# Designing a nanobody against an MPN domain protein

The target is an MPN domain-containing protein from Sorangium cellulosum, possibly a single domain of the full protein.

Target sequence: MRRRGRAPAEGLPSARVARTLGPRLASLVHEELWIAALDAHGRVRETRLLARGSDDALYVGRSTVLRRALDMAAHSFVLAHNHPSGDPTPTREDEAMTLELRHVGSELQVPLTAHVIVTPSGRYAAVHE

The binder is a 119-residue nanobody, numbered sequentially along its chain rather than by an antibody scheme.

Starting design: QVQLQESGGGLVQAGGSLRLSCAASGITFRGNVLAWYRQTPGKQRERIAIIIEDGLARYVDSVKGRFTISRDDAKNTMYLQMNSLIPEDTAVYYCNLSEYVGGPATKFWGRGTQVTVSS

Folding the sequences together gives this model.
């Protein structure tokens, strides 16, 4: 046996997180926002719920997201949430949040690498990927 | 006009402490990302500490445990408490503000304040 250490994760970060969280998010009738902490090899190490809402007015502040990523000792992170409507199209709010977190996360050296929207069919879209 | 002004620099003996301040006019700190940078002779400017709106802060390893960044948004002022200073901390220290308006940051800089640590 040559080696049993961790290999780099395969595929896009969005696809890896969609495989991990997709089944849960696709089954929900309300929105949930989750964070996935990735290790230095890009593997999903841990996922946590950030927020749960009964409508699409769920707001999570930029500092709340970044504090959670740091608390999880993330090397980088991915956000995932669902659209129970079945429309994977990012809202303007989804796009704005993703851009700000990408920039500020990079400044804090805990970058946002993807933001995934999951629909009931299990299909997903990545914001600005 | 946006202006950032550092103060509190000077000469200090190794093992000593200094507190730097940065005050702003023409822009509010609330909601913006703040940082301290320093530049040593012959080297590129480096960010040593960063702080966001709710006080979440990060540091480079060389200052971690010795330096503390803080902000007081009501006074529109940012601070850097520098303890256990060593000669390698000698540099010009710059206040930085990054403003995000739906895109890449617009960065604003102070003129810098000299810190000199003697052995």
């Amino acid at each position: 046996m040559r080696r049993r250490g961790r290999a780099p994760a395969e595929g896009l970060p969005s696809a890896r997180v969609a495989r991990t969280l997709g089944p849960r998010l696709a089954s929900l009738v309300h929105e949930e926002l989750w964070i996935a902490a990735l290790d230095a090899h890009g593997r999903v190490r841990e996922t946590r719920l950030l927020a749960r809402g009964s409508d699409d007015a769920l707001y999570v502040g930029r500092s709340t997201v970044l504090r959670r990523a740091l608390d999880m000792a993330a090397h980088s992170f991915v956000l995932a949430h669902n659209h129970p409507s079945g429309d994977p199209t990012p809202t303007r709010e989804d796009e704005a949040m993703t851009l700000e977190l990408r920039h500020v996360g990079s400044e804090l050296q805990v970058p946002l690498t993807a933001h995934v929207i999951v629909t009931p069919s299990g299909r997903y879209a990545a914001v600005h990927e | 006009q946006v202006q950032l002004q550092e103060s509190g620099g000077g000469l200090v003996q190794a093992g000593g402490s200094l507190r730097l301040s940065c005050a702003a006019s023409g822009i509010t700190f609330r909601g913006n990302v703040l940082a301290w940078y320093r530049q040593t002779p012959g080297k590129q400017r480096e960010r040593i500490a960063i702080i966001i709106e709710d006080g979440l802060a990060r540091y480079v390893d060389s200052v971690k445990g010795r330096f503390t960044i803080s902000r007081d948004d009501a006074k529109n002022t940012m601070y850097l408490q520098m303890n256990s200073l060593i000669p390698e901390d000698t540099a010009v220290y710059y206040c930085n503000l990054s403003e995000y308006v739906g895109g890449p940051a617009t960065k604003f800089w102070g003129r810098g304040t000299q810190v000199t640590v003697s052995s």

The target's site comprises two helical stretches, one carrying R62, S63, L66, R67 and L70, the other H103, V104, S106, E107 and L108, followed by Q109 in a loop. The nanobody's CDR2 lies across both, while its framework R47 and CDR3 residues Y100 and K107 gather around the target's E107.

All structures and outcomes here are computer predictions, untested by experiment. Every substitution is made in the binder, starting from the best design so far.

## 1. E53T and P104S

In CDR2, E53 forms a salt bridge with the target's R62 and touches S63. In CDR3, P104 rests against the target's H103. The way I see it, substituting both is a predicted loss for binding. No reliable pose emerges, and the starting design stays. Losing either the charge pair or proline's rigidity could be responsible.

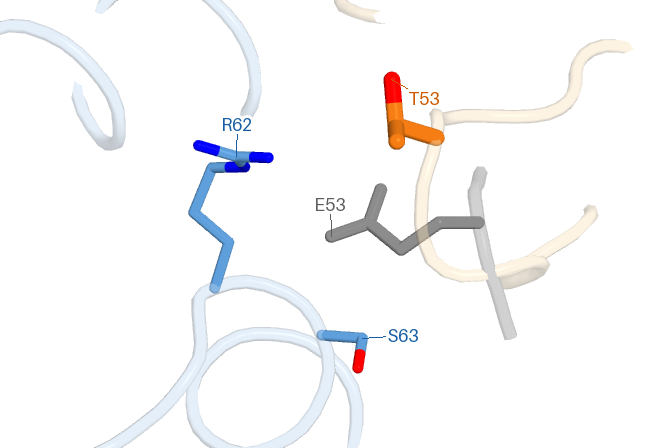
E53T beside the target's R62 and S63, with the old side chain gray, the new one orange and target residues blue. Here and below, any dashes link polar atoms that lie close in one sampled model; the description keeps to bonds found in a majority of the models.

## 2. G31Q

G31, in CDR1, hydrogen-bonds through its backbone to the target's R62. What happens to predicted binding with G31Q is that it goes up, making this the best design so far. Glutamine keeps the same bond, so the contacts do not explain the gain. Replacing flexible glycine may steady the loop.

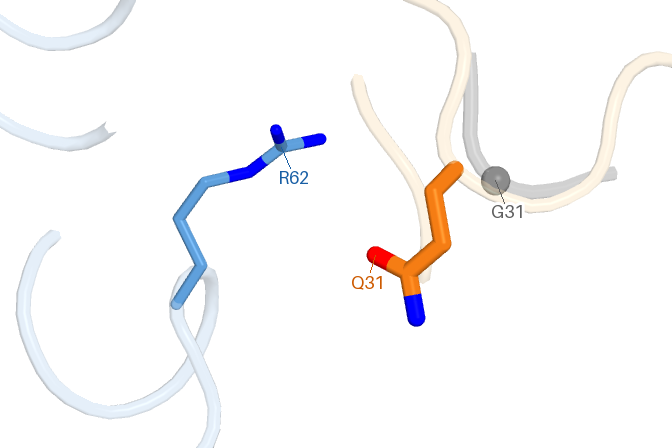
G31Q beside the target's R62.

## 3. G102I

G102, in CDR3, only grazes the target's L99. For this binder, G102I greatly hinders predicted binding and is dropped. The complex has no dependable pose. The loop may need glycine's backbone freedom, or lack room for a branched side chain.

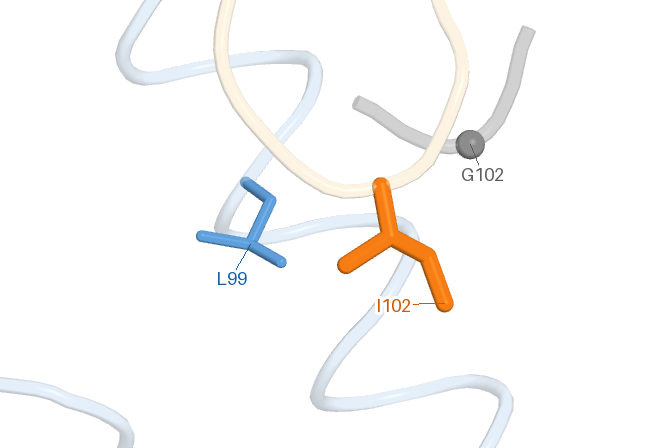
G102I near the target's L99.

## 4. E53M

This design replaces only E53, the partner of the target's R62 and S63. As I see it, E53M is a large predicted loss for binding, so glutamate stays. No convincing pose is found. Neither methionine nor the earlier threonine can pair with arginine's charge, which suggests that the salt bridge matters.

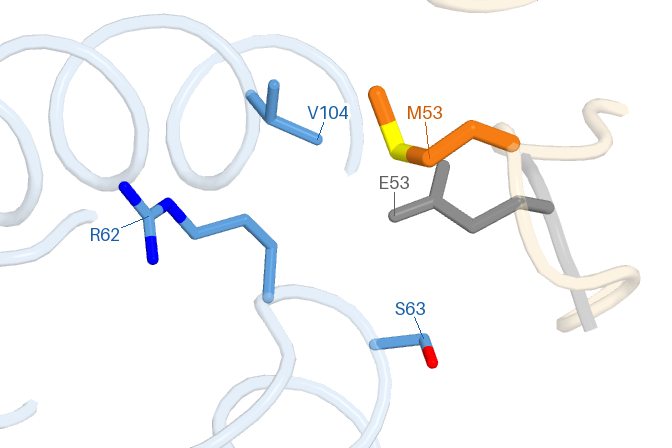
E53M with the target's R62, S63 and V104.

## 5. I50V

I50, in CDR2, sits against the target's E107 and L108. With I50V, predicted binding goes up, and this becomes the best design so far. Valine still meets L108 but leaves E107, while the binder's V33 now reaches E107 and its L56 reaches L108. A slightly smaller hydrophobic side chain probably lets its neighbours settle closer.

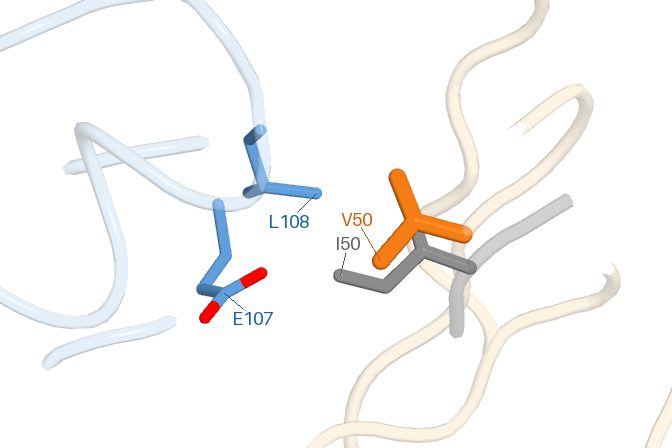
I50V with the target's E107 and L108.

## 6. Q31N and R58A

Q31 makes the backbone bond to the target's R62. R58, in CDR2, lies against the target's L70 and L108 and hydrogen-bonds to the L108 backbone. For this binder, the pair hinders predicted binding and is discarded.

N31 keeps its bond, but A58 retains only the contact with L108. The binder's V50 and Y100 pick up contacts with the target's E107 and V104, respectively. Alanine's lost bond and shorter reach are plausible causes, though Q31N may contribute.

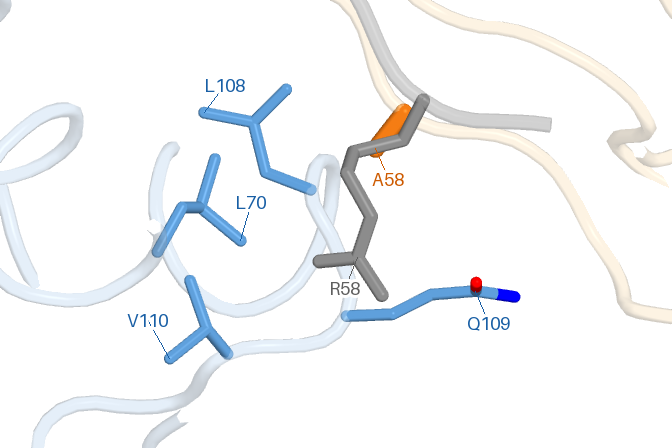
R58A with the target's L70, L108, Q109 and V110.

## 7. R30S and R58N

R30, in CDR1, has no steady contact with the target, whereas R58 engages its L70 and L108. To my eye, these substitutions are a predicted gain for binding, and both enter the best design so far.

S30 also makes no steady contact, and N58 preserves arginine's contacts, including the hydrogen bond. The binder's R47 gains a bond to the target's S106 backbone, V50 meets E107 and Y100 meets V104, although L56 loses L108. Compact asparagine may fit more easily, but this design cannot separate the two substitutions.

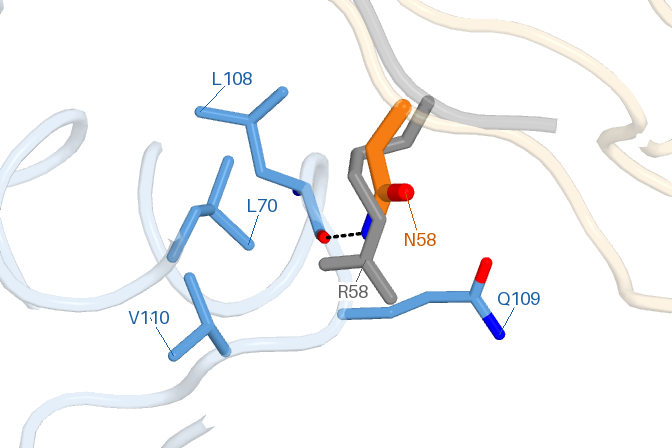
R58N with the target's L70, L108, Q109 and V110.

## 8. G103K

The binder's G103, in CDR3, brushes the target's H103. What happens to predicted binding with G103K is that it stays about where it is, so glycine remains. Lysine finds no steady partner and probably points into solvent.

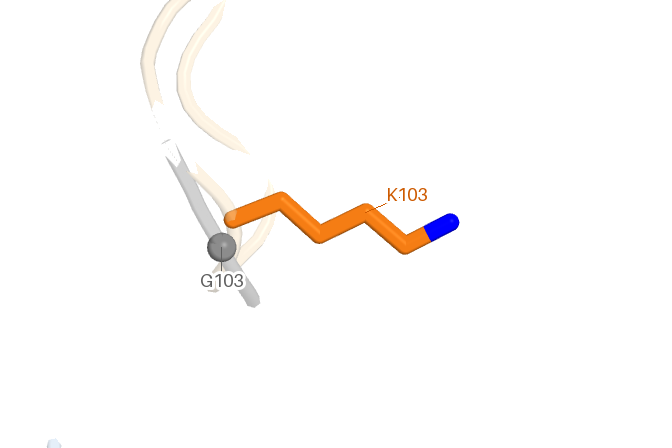
G103K, with no target residue close enough to draw.

## 9. D54G

D54, in CDR2, touches and hydrogen-bonds to the target's S63, while its backbone bonds to R67. For this binder, D54G hinders predicted binding and is not kept. Only the backbone bond survives at this position. The binder's R47 also loses the target's S106, and V50 loses E107. Aspartate likely helps seat the loop by holding the serine.

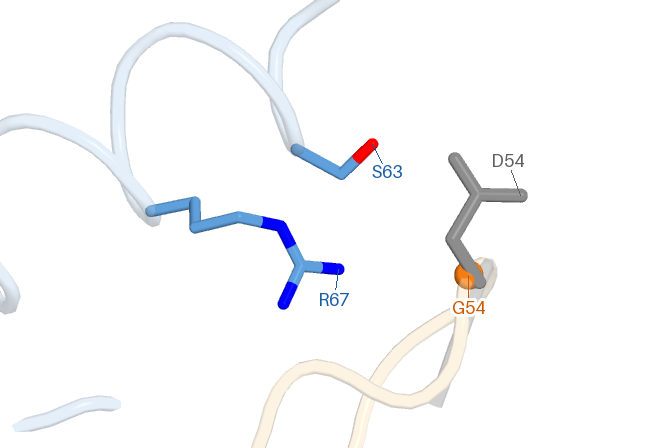
D54G with the target's S63 and R67.

## 10. L56Q

L56, in CDR2, nestles against the target's L66, R67 and L70. The way I see it, L56Q is a large predicted loss for binding, and leucine stays. No trustworthy pose results. A polar amide probably suits this patch of leucines and arginine's hydrocarbon stem poorly.

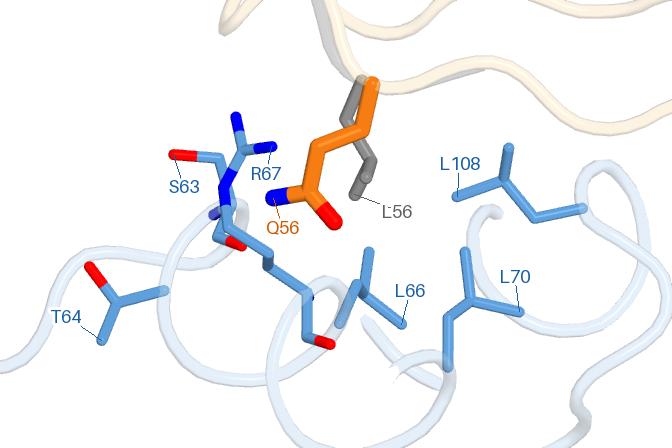
L56Q laid onto the earlier design's pose, with the target's L66, R67 and L70 among the residues drawn.

## 11. L56I and N58R

L56 covers the target's L66, R67 and L70, and N58 engages L70 and L108. With isoleucine and arginine in their places, predicted binding goes down, so neither is retained.

I56 touches S63 and R67 but misses both leucines, while R58 matches asparagine's contacts. The binder's R47, V50 and I52 lose contacts with the target's S106, E107 and S63, respectively. Isoleucine's earlier branching may spoil the fit, but arginine could share the blame.

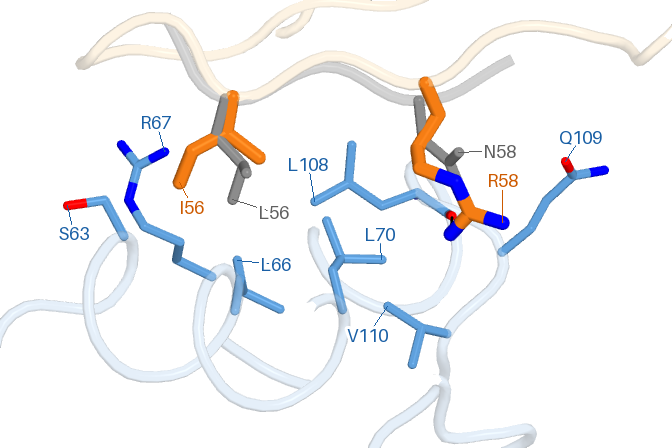
L56I and N58R with target residues including S63, L66, R67, L70 and L108.

## 12. L56F

Here phenylalanine alone replaces the leucine facing the target's L66, R67 and L70. For this binder, L56F severely hinders predicted binding and is set aside. The pose is again unreliable. Taken with glutamine and isoleucine, this suggests that the patch needs leucine's shape as well as its hydrophobicity.

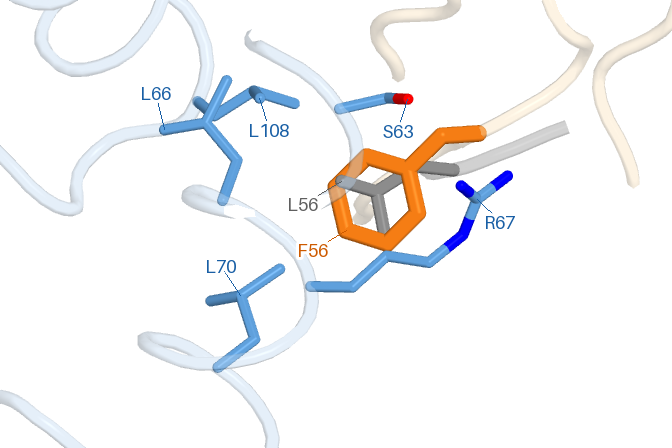
L56F with the target's S63, L66, R67, L70 and L108.

## 13. N58R and G103K

N58 contacts the target's L70 and L108, and the binder's G103 skims the target's H103. In my reading, changing both is a predicted loss for binding, and the best design so far stands.

R58 keeps the local contacts, and K103 has no steady partner. The binder's D54 gains a salt bridge with the target's R67, but I52 loses V104, and E53 no longer lies snugly against R62 and S63. Since G103K alone changes little, arginine at 58 is the likelier cause.

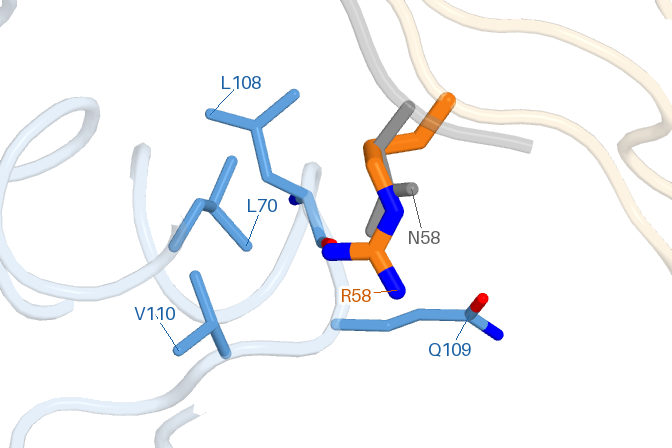
N58R with the target's L70, L108, Q109 and V110.

## 14. N58R and V101R

This design replaces N58, beside the target's L70 and L108, and V101, a CDR3 residue without steady target contact. What happens to predicted binding is that it goes down, so both substitutions are dropped.

R58 again keeps the contacts, R101 finds no steady partner, and the binder's R47 loses its bond to the target's S106. V101R is not tested alone, but every return to R58 accompanies a decline, perhaps because its bulk or charge unsettles neighbouring contacts.

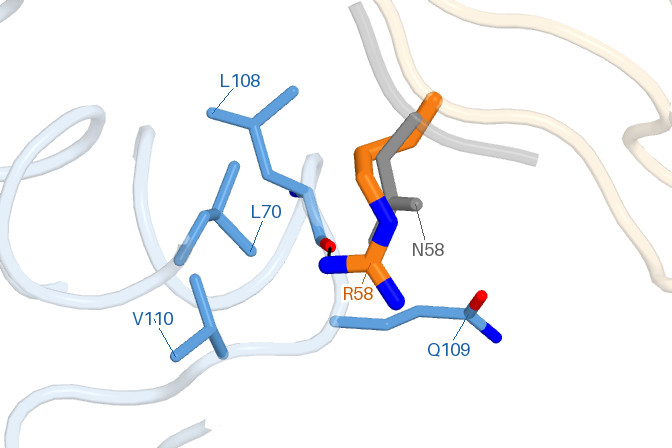
N58R beside the target's L70, L108, Q109 and V110.

## 15. Y59T

Y59, in CDR2, makes only glancing contact with the target's Q109. For this binder, Y59T is predicted to be roughly binding-neutral, and tyrosine stays. Threonine touches Q109 just as lightly, though the binder's N58 loses its close fit against L108. The aromatic ring seems to contribute little.

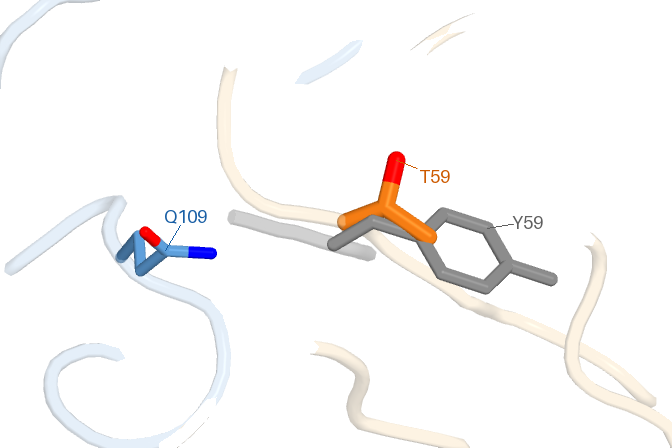
Y59T near the target's Q109.

## 16. N32K and V50K

N32, in CDR1, lightly touches the target's R62, while V50 sits against E107 and L108. The way I see it, placing lysine at both is a large predicted loss for binding, and neither is kept. No credible pose emerges. K32 could repel R62, and K50 could force a long, charged side chain into a tight space, but their effects cannot be separated.

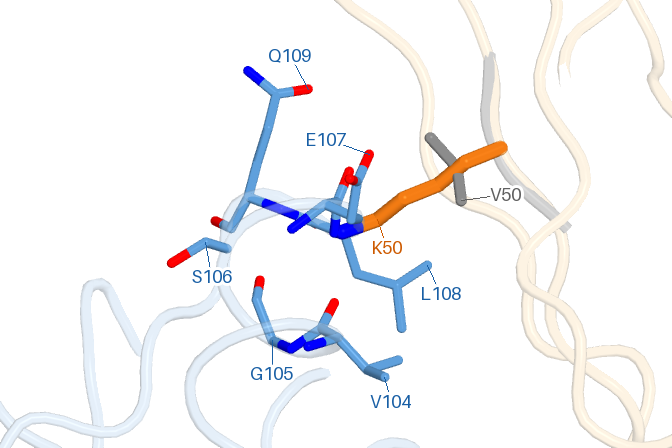
V50K laid onto the earlier design's pose, with target residues including E107 and L108.

## What this target wants

The best overall is design 7, carrying R30S, G31Q, I50V and R58N. Its modelled interface is confident, and it is predicted to bind far better than the start.

Final design: QVQLQESGGGLVQAGGSLRLSCAASGITFSQNVLAWYRQTPGKQRERIAVIIEDGLANYVDSVKGRFTISRDDAKNTMYLQMNSLIPEDTAVYYCNLSEYVGGPATKFWGRGTQVTVSS

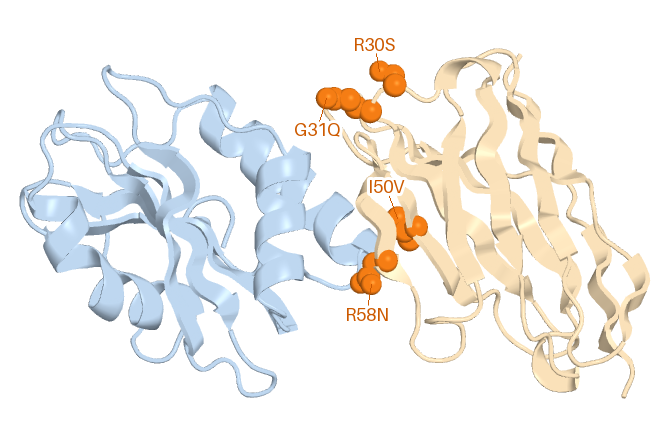
The whole final complex, with the target pale blue, the binder pale orange and side chains that differ from the start as orange spheres.

The predictions favor a closely fitted CDR2. It has small, hydrophobic V50 against the target's E107 and L108, acidic E53 paired with R62, and D54 hydrogen-bonded to S63. Leucine at 56 covers the target's L66, R67 and L70, and compact, polar N58 bonds to the L108 backbone. In CDR1, glutamine is preferred to glycine at 31.

The binder's R47, Y100 and K107 supply charge pairing and hydrogen bonds to the target's E107, while V33 and I52 add hydrophobic contact. These positions are never varied, so their importance rests on the modelled structure alone. Binder positions 59 and 103 tolerate the substitutions tried.

The predictions argue against removing the acids at 53 and 54, changing leucine's shape or polarity at 56, restoring arginine at 58, replacing G102 with a bulky residue, or placing lysines together at 32 and 50.